# Tuning a minibinder against a HotDog domain

The starting design is a 79-residue minibinder that lays one of its strands alongside a strand of its target, an acyl-CoA thioesterase-like N-terminal HotDog domain-containing protein from Sphingomonadales. The target sequence may represent just one domain of that protein.

Target: MSFDALAAQMADADEGPLSGIPYADTLGAEYRIEGDQVTLIVPYRKSLVGSPQPPRLHGGAVAGLMELAAIAQVIHQFRQEDMLPGVLPINVTVDYLRAGQTETVYAAARIVRMGRRVANVQVEAWQDERERPIAAAHMNVMLRR

Starting design: MKKIRISARVTLKDGTVLEAESQLVSVENENTALVIPVKDEDGNPVGLAQANPKGEPSIFGIDQDKIKSVEITVEEEEE

Structure prediction before any mutation:
């Protein structure tokens, strides 16, 4: 809904809760900004478990985190604009590389191409090592106005 | 390489129906999942639906206690 509120929050603080989107609240997602890069952080919660034996994170939780990371990265890119573009995901494809453990999950996006109407974004999620992601995603995001 | 389209229909216990449908999207392999937002009647995203070409669908972000039924359909086209 209100990406304006998220953009204002991110302009005011380099870290904080990521809120205002229903499934972001479900994830308990937080953000951290270091220069041009936004990293999303989801501390482990039992509600994130998809498979109980052994307990493993729900793939949808990881996918949702990566989608939010892409959105946050695009918003961070445009937060200094007079008017933020509308940000609408067109599609997300996710490769699940390894099972998510009951630990904190991180995600970060890279804007591969910023077009006038569409941004192409790549996202990775990881836990223990940045170079050993648990999932990777490709995302096309529509930019309005 | 295959193209898939997924659609989802979530019926809640209070009678609410939530729906999602993707465009036809090329996927790299049979294990790549396509993920789409599930929206309420006002168009607000309230959850995520996903599936891969193998037909392993799931829903995230909607309280399981509120769900009456879930239907996810995967359609394939060969290129």
């Amino acid at each position: 809904m209100s990406f304006d509120a998220l953009a204002a929050q991110m302009a005011d603080a380099d870290e904080g809760p990521l809120s205002g989107i229903p499934y972001a609240d479900t994830l308990g997602a937080e953000y951290r900004i270091e220069g041009d890069q936004v990293t999303l952080i989801v501390p482990y919660r039992k509600s994130l478990v998809g498979s109980p034996q052994p307990p493993r994170l729900h793939g949808g939780a990881v996918a949702g985190l990566m989608e939010l990371a892409a959105i946050a990265q695009v918003i961070h890119q445009f937060r200094q604009e007079d008017m933020l573009p509308g940000v609408l995901p067109i599609n997300v494809t996710v490769d699940y590389l390894r099972a998510g453990q009951t630990e904190t999950v991180y995600a970060a996006a890279r804007i591969v191409r910023m077009g006038r109407r569409v941004a192409n974004v790549q996202v990775e999620a990881w836990q223990d090592e940045r170079e050993r992601p648990i999932a990777a995603a490709h995302m096309n995001v529509m930019l309005r106005r | 390489m295959k193209k898939i389209r997924i659609s989802a229909r979530v019926t809640l216990k209070d009678g609410t129906v939530l729906e999602a449908e993707s465009q036809l999207v090329s996927v790299e392999n049979e294990n790549t999942a396509l993920v789409i937002p599930v929206k309420d009647e006002d168009g607000n995203p309230v959850g995520l639906a996903q599936a891969n070409p193998k037909g392993e669908p799931s829903i995230f972000g909607i309280d399981q206690d509120k769900i009456k039924s879930v239907e996810i359909t995967v359609e394939e086209e060969e290129e």

On binder strand 4, Ala33 and Val35 form backbone hydrogen bonds with target Val94 and Val92, respectively, and Val35 also rests against target Ala63 and Val94. In the preceding loop, binder Thr32 hydrogen-bonds to target Asp95. On binder strand 5, Leu48 meets target Tyr23, while Gln50 both touches and hydrogen-bonds to target Tyr96. On binder strand 6, Ile59 makes a backbone hydrogen bond to target His58, and Phe60 sits among target Leu27, His58, Gly60 and Ala61.

All structures and binding outcomes here are computed predictions, with no experiment behind them. Each mutant is built on and compared with the best design so far, called the incumbent, and replacements always refer to the binder.

## Mutant 1: Q50L and F60L

Binding to the target under Q50L and F60L is predicted to be impaired. No reliable placement of the mutant emerges, so we can reason only from the old contacts. Leucine cannot reproduce the hydrogen bond from binder Gln50 to target Tyr96, and it offers less surface than the Phe60 ring it replaces. Either loss could be responsible. The starting design remains the incumbent.

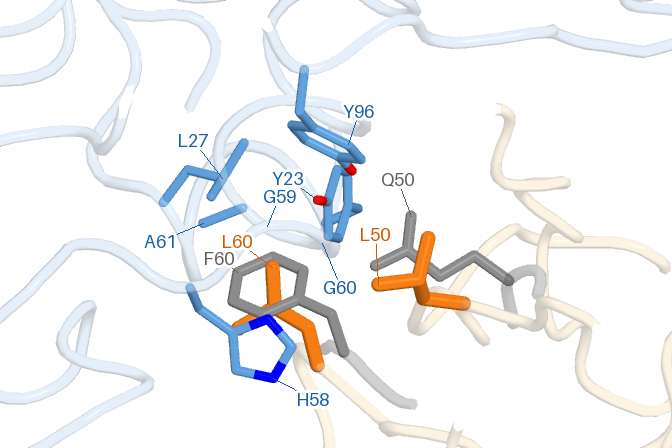
F60L and Q50L near target Leu27, His58 and Tyr96, with old side chains in gray, new ones in orange and target residues in blue. Throughout, dashed lines are the polar contacts of just the one model drawn; the text follows the consensus of the predictions, so the two can differ.

## Mutant 2: V46I

The V46I mutant, set against the incumbent, is predicted to be a far stronger binder. On binder strand 5, Val46 has no consistent target contact, whereas isoleucine just grazes target Tyr23. An extra carbon may help it reach the nonpolar surface of that helix, although so light a touch hardly explains so large a gain. V46I is carried forward.

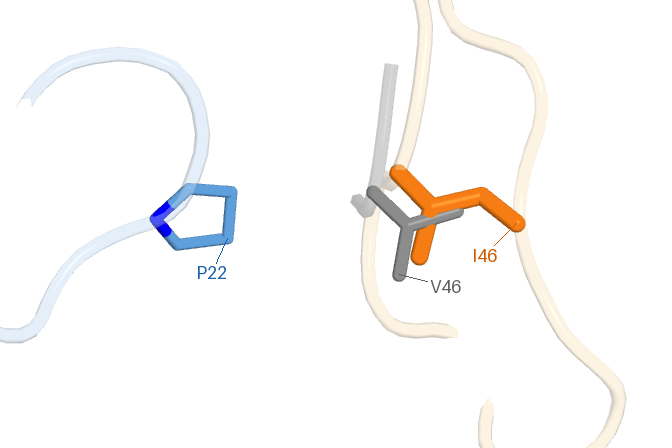
V46I beside target Pro22.

## Mutant 3: I59D

Put simply, I59D is expected to make this binder stick far less tightly. Binder Ile59 bonds to target His58 through the backbone, which aspartate could in principle do too, yet the mutant has no dependable bound arrangement. Exchanging a hydrophobic side chain for a charge may disturb strand 6 or its surroundings. Ile59 stays.

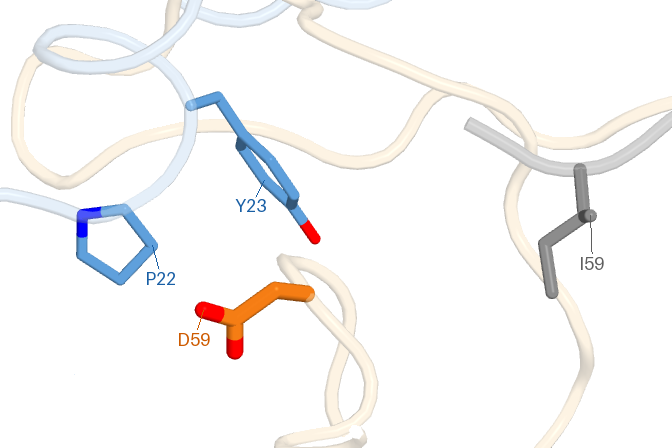
I59D laid onto the earlier design's pose, with target Pro22 and Tyr23.

## Mutant 4: L48M and F60H

With L48M and F60H, the complex is predicted to form far less readily, and its geometry becomes uncertain. In the incumbent, Leu48 lies against target Tyr23, and Phe60 spans target Thr26, Leu27, His58, Gly60 and Ala61. Methionine is more flexible than leucine, and histidine is smaller and more polar than phenylalanine, so either could loosen this packing. Neither is kept.

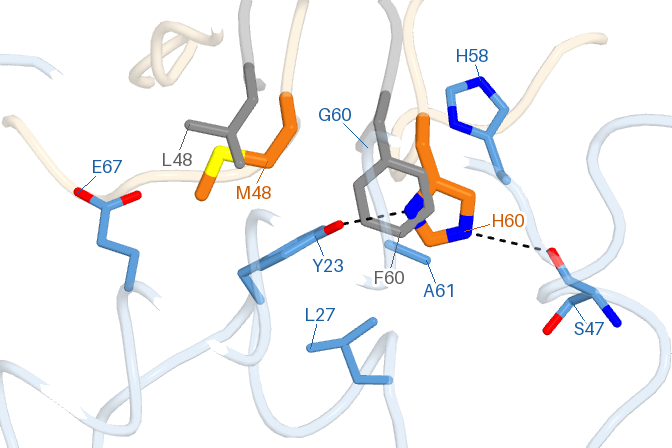
F60H and L48M with target Tyr23, Leu27, His58, Gly60 and Ala61.

## Mutant 5: P37T and N44E

Predicted binding improves under P37T and N44E. Neither original residue holds a lasting contact with the target. Afterwards, Thr37 on binder strand 4 brushes target Glu67, and Glu44 in a binder loop brushes target Pro22. These faint contacts explain little. Removing proline restores a backbone NH and might regularize the strand, but the two effects cannot be separated. Both replacements join the incumbent.

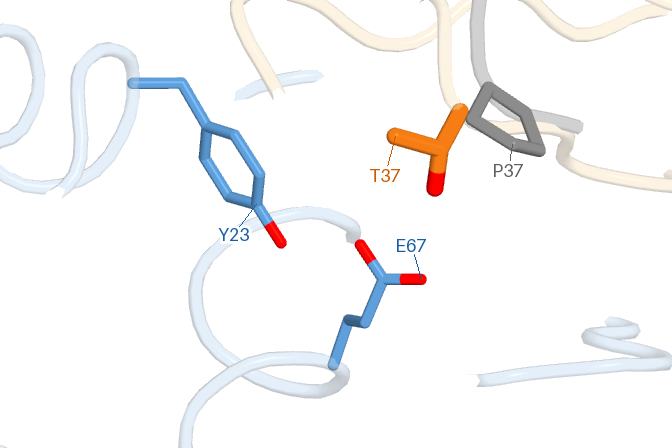
P37T near target Tyr23 and Glu67.

## Mutant 6: V35Y

Compared with the incumbent, the V35Y mutant is modelled as a far weaker binder. Binder Val35 pairs its backbone with target Val92 and fits its side chain against target Val92 and Val94. With tyrosine, no convincing complex appears. The bulky ring probably lacks room where the two backbones must approach closely. Valine is retained.

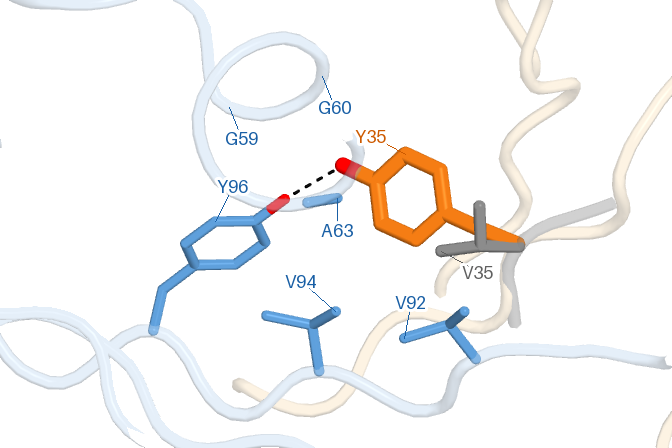
V35Y among target Ala63, Val92, Val94 and Tyr96.

## Mutant 7: A33E and I46P

In short, A33E and I46P are predicted to make the binder hold on far less tightly. In the incumbent, Ala33 pairs with target Val94 and Ile46 leans on target Pro22, but the mutant's contacts cannot be assigned. Glutamate brings bulk and charge to the strand pairing, while proline removes a backbone NH from strand 5. Either might be disruptive, and both are discarded.

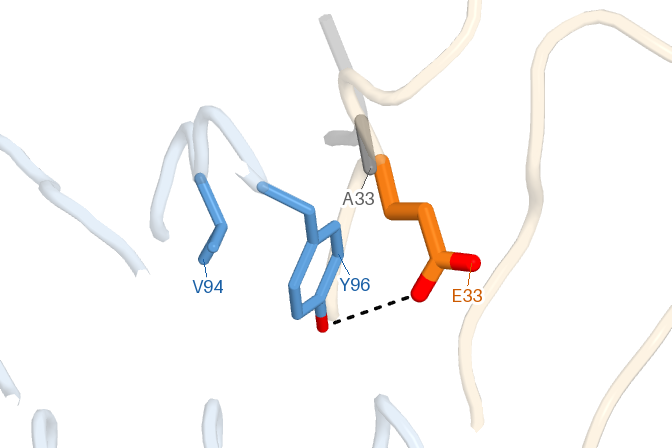
A33E beside target Val94 and Tyr96.

## Mutant 8: Q50M

Upon Q50M, the complex is expected to form far less readily. Binder Gln50 hydrogen-bonds to target Tyr96 and lies against it. Methionine gives up both interactions and touches target Gly60 instead, while binder Val35 gains contact with target Ala63. Since methionine is similar in size to glutamine but has no amide, the likely lesson is that added nonpolar packing cannot replace this polar link. Gln50 stays.

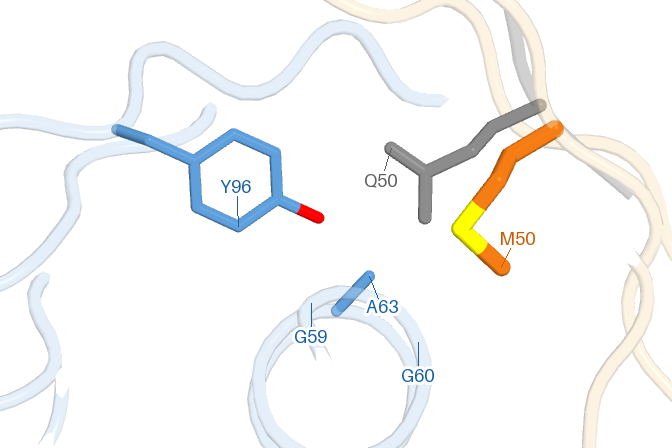
Q50M with target Gly59, Gly60, Ala63 and Tyr96.

## Mutant 9: V25P and Q50R

Computed binding is severely impaired under V25P and Q50R, leaving no trustworthy placement. Val25 on binder strand 3 only skims target Asn91 and Thr93, but proline could distort that strand. Arginine can donate hydrogen bonds, yet its length and charge may not suit glutamine's place beside target Tyr96. The blame cannot be divided, and the incumbent stands.

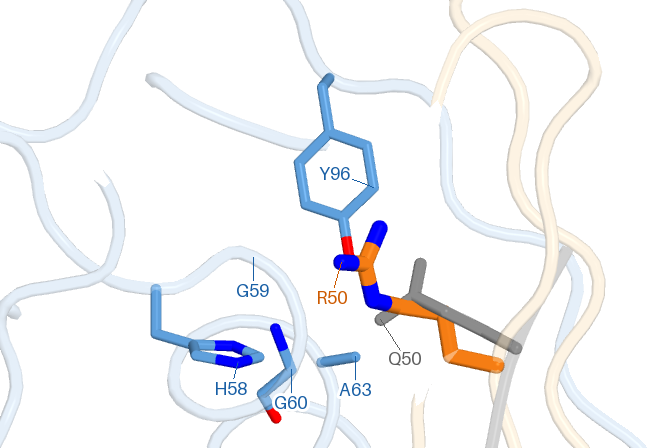
Q50R near target His58, Gly60 and Tyr96.

## Mutant 10: F60W

The F60W mutant is predicted to bind about as well as the incumbent. Both rings contact target Leu27, His58, Gly60 and Ala61, and tryptophan trades a contact with target Leu48 for one with target Thr26. This surface seems to accept a larger aromatic ring without rewarding it, so Phe60 is kept.

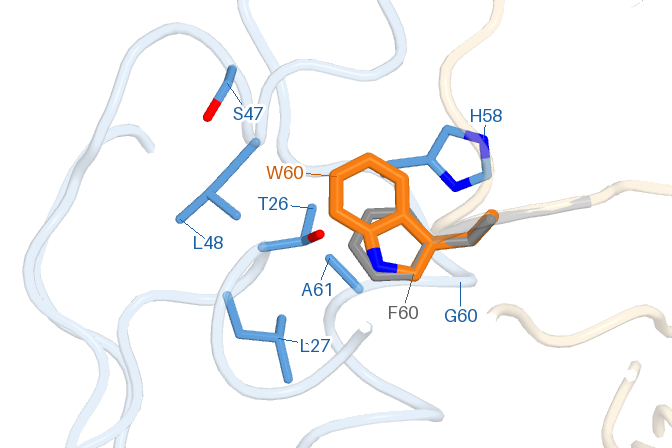
F60W among target Thr26, Leu27, Leu48, His58, Gly60 and Ala61.

## Mutant 11: V35I

Put simply, V35I is expected to make this binder stick less tightly. Isoleucine preserves the backbone bond to target Val92 and the packing against target Val92 and Val94, and it also reaches target Ala63. The contacts therefore do not explain the decline, though subtle crowding is possible. Valine stays.

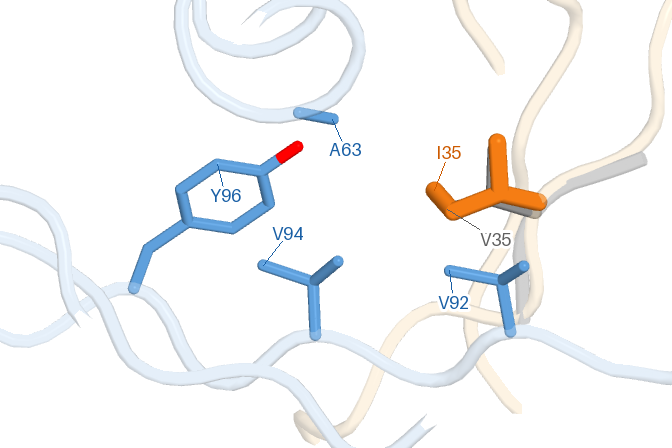
V35I with target Ala63, Val92, Val94 and Tyr96.

## Mutant 12: G61S

With G61S, the modelled complex forms far less readily. Gly61, in a binder loop, makes a backbone hydrogen bond to target Thr26, whereas the serine mutant cannot be positioned with confidence. Glycine permits backbone angles and close approaches that are difficult for other residues, and this loop may need either. The incumbent is unchanged.

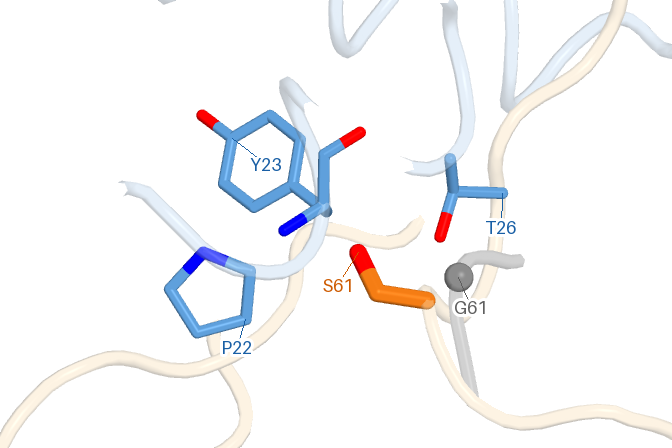
G61S laid onto the earlier design's pose, with target Pro22, Tyr23 and Thr26.

## Mutant 13: V25T

Binding to the target under V25T is predicted to improve. Binder Val25 makes only glancing contact with target Asn91 and Thr93, but threonine settles against that asparagine and hydrogen-bonds to it. Threonine keeps valine's branched, strand-friendly shape while exchanging a methyl for a hydroxyl, which plausibly suits the neighboring amide. V25T is carried forward.

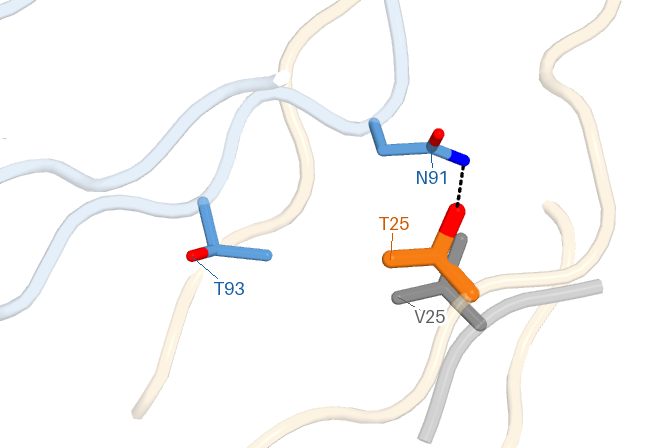
V25T beside target Asn91 and Thr93.

## Mutant 14: V35A and E44P

Set against the incumbent, the mutant with V35A and E44P is a far weaker predicted binder. Binder Ala35 keeps the backbone bond to target Val92 but loses the packing against target Val92 and Val94. Binder Pro44 engages target Pro22 more fully than glutamate does.

Elsewhere, binder Gln23, Leu48 and Phe60 gain packing with target Ile90, Ala63 and Tyr23, respectively, while binder Thr25, Thr32 and Pro45 lose it with target Asn91, Thr93 and Tyr23. An underfilled space at position 35 is a plausible cause, though the proline may contribute. Both replacements are dropped.

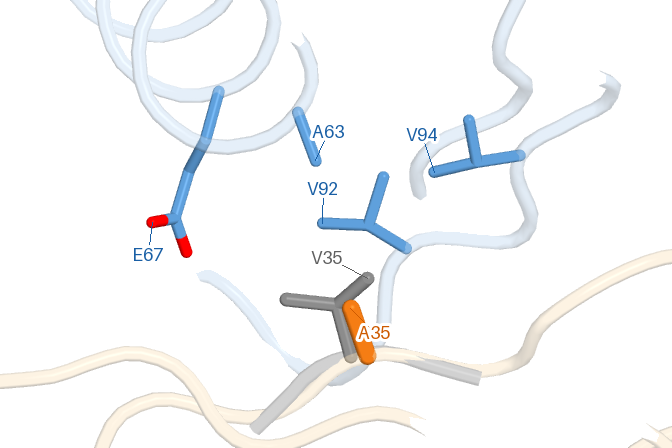
V35A with target Ala63, Glu67, Val92 and Val94.

## Mutant 15: Q23E and A33V

In plain terms, Q23E and A33V are predicted to loosen the binder's grip greatly, and no clear binding mode remains. In the incumbent, loop residue Gln23 lightly touches target Ile90 and Asn91, and Ala33 pairs with target Val94. A new charge near the target's isoleucine or a branched side chain at the strand pairing could each be unfavorable. Neither is adopted.

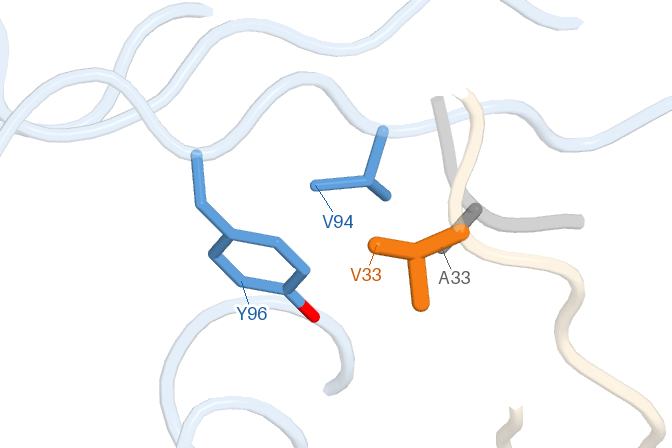
A33V laid onto the earlier design's pose, with target Val94 and Tyr96.

## Mutant 16: E28P

Upon E28P, the complex is expected to form about as readily as before. Neither glutamate nor proline at this binder loop position makes persistent contact with the target. The loop apparently tolerates proline's restricted backbone without benefiting, and the incumbent keeps Glu28.

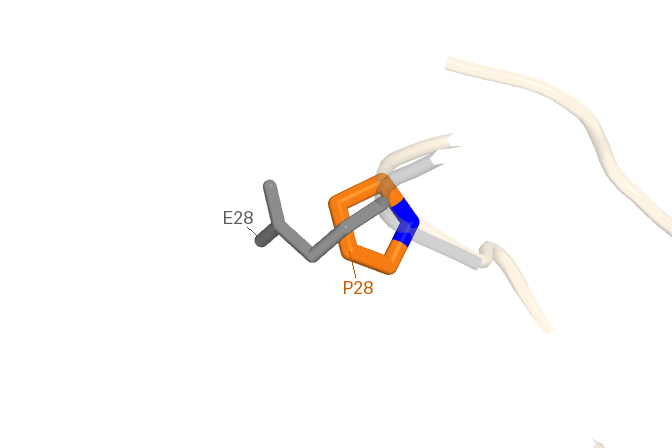
E28P, with no target residue close enough to be drawn.

## Mutant 17: A33K and V35L

Predicted binding is greatly impaired under A33K and V35L. The binder shifts, and both positions disengage, losing their backbone bonds to target Val94 and Val92. Binder Thr25, Pro45 and Ile46 also lose their packing against target Asn91, Tyr23 and Pro22, respectively. One or both longer side chains probably obstruct the strand pairing that aligns the rest of the interface. The incumbent is retained.

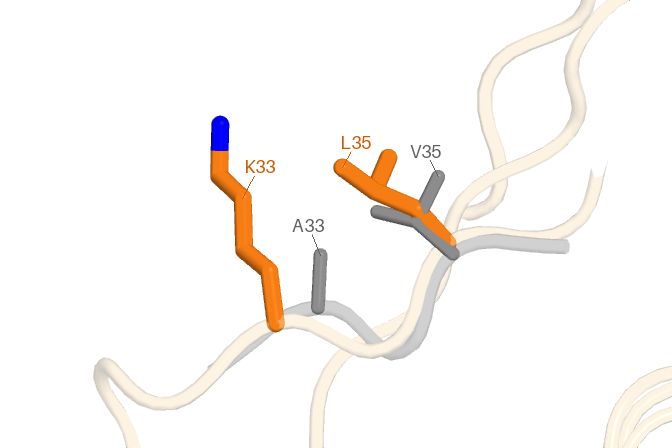
V35L and A33K with the old binder laid onto the new pose, where no target residue is close enough to be drawn.

## What the predictions favor

The best design overall is mutant 13, which carries V25T, P37T, N44E and V46I. Its interface is modelled with confidence, and its predicted binding is far better than that of the starting design.

Final design: MKKIRISARVTLKDGTVLEAESQLTSVENENTALVITVKDEDGEPIGLAQANPKGEPSIFGIDQDKIKSVEITVEEEEE

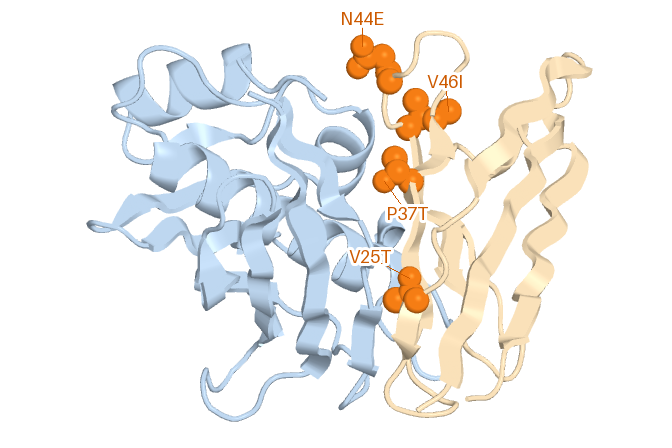
The whole final complex, with the target in pale blue, the binder in pale orange and side chains that differ from the start as orange spheres.

The predictions favor a binder strand paired closely with target Val92 and Val94. Binder position 35 does best with valine, since even isoleucine fares worse. Alanine is the safest choice at position 33, although its alternatives appear only alongside other replacements.

Around that pairing, the models favor neutral polar side chains: binder Gln50 for target Tyr96 and binder Thr25 for target Asn91. Binder Thr32 and Leu34, never varied, add contacts along the same stretch. The target's helical surface appears to want nonpolar partners, with binder Pro45, Ile46 and Leu48 covering target Pro22 and Tyr23, and phenylalanine or tryptophan at binder position 60 lying over target Leu27, Gly60 and Ala61. Binder Ile59 and Gly61, which flank that ring and make backbone hydrogen bonds, are best preserved.

The predictions argue against extra bulk at the strand pairing, loss of the amide at binder position 50, aspartate at 59 and even a side chain as small as serine's at 61.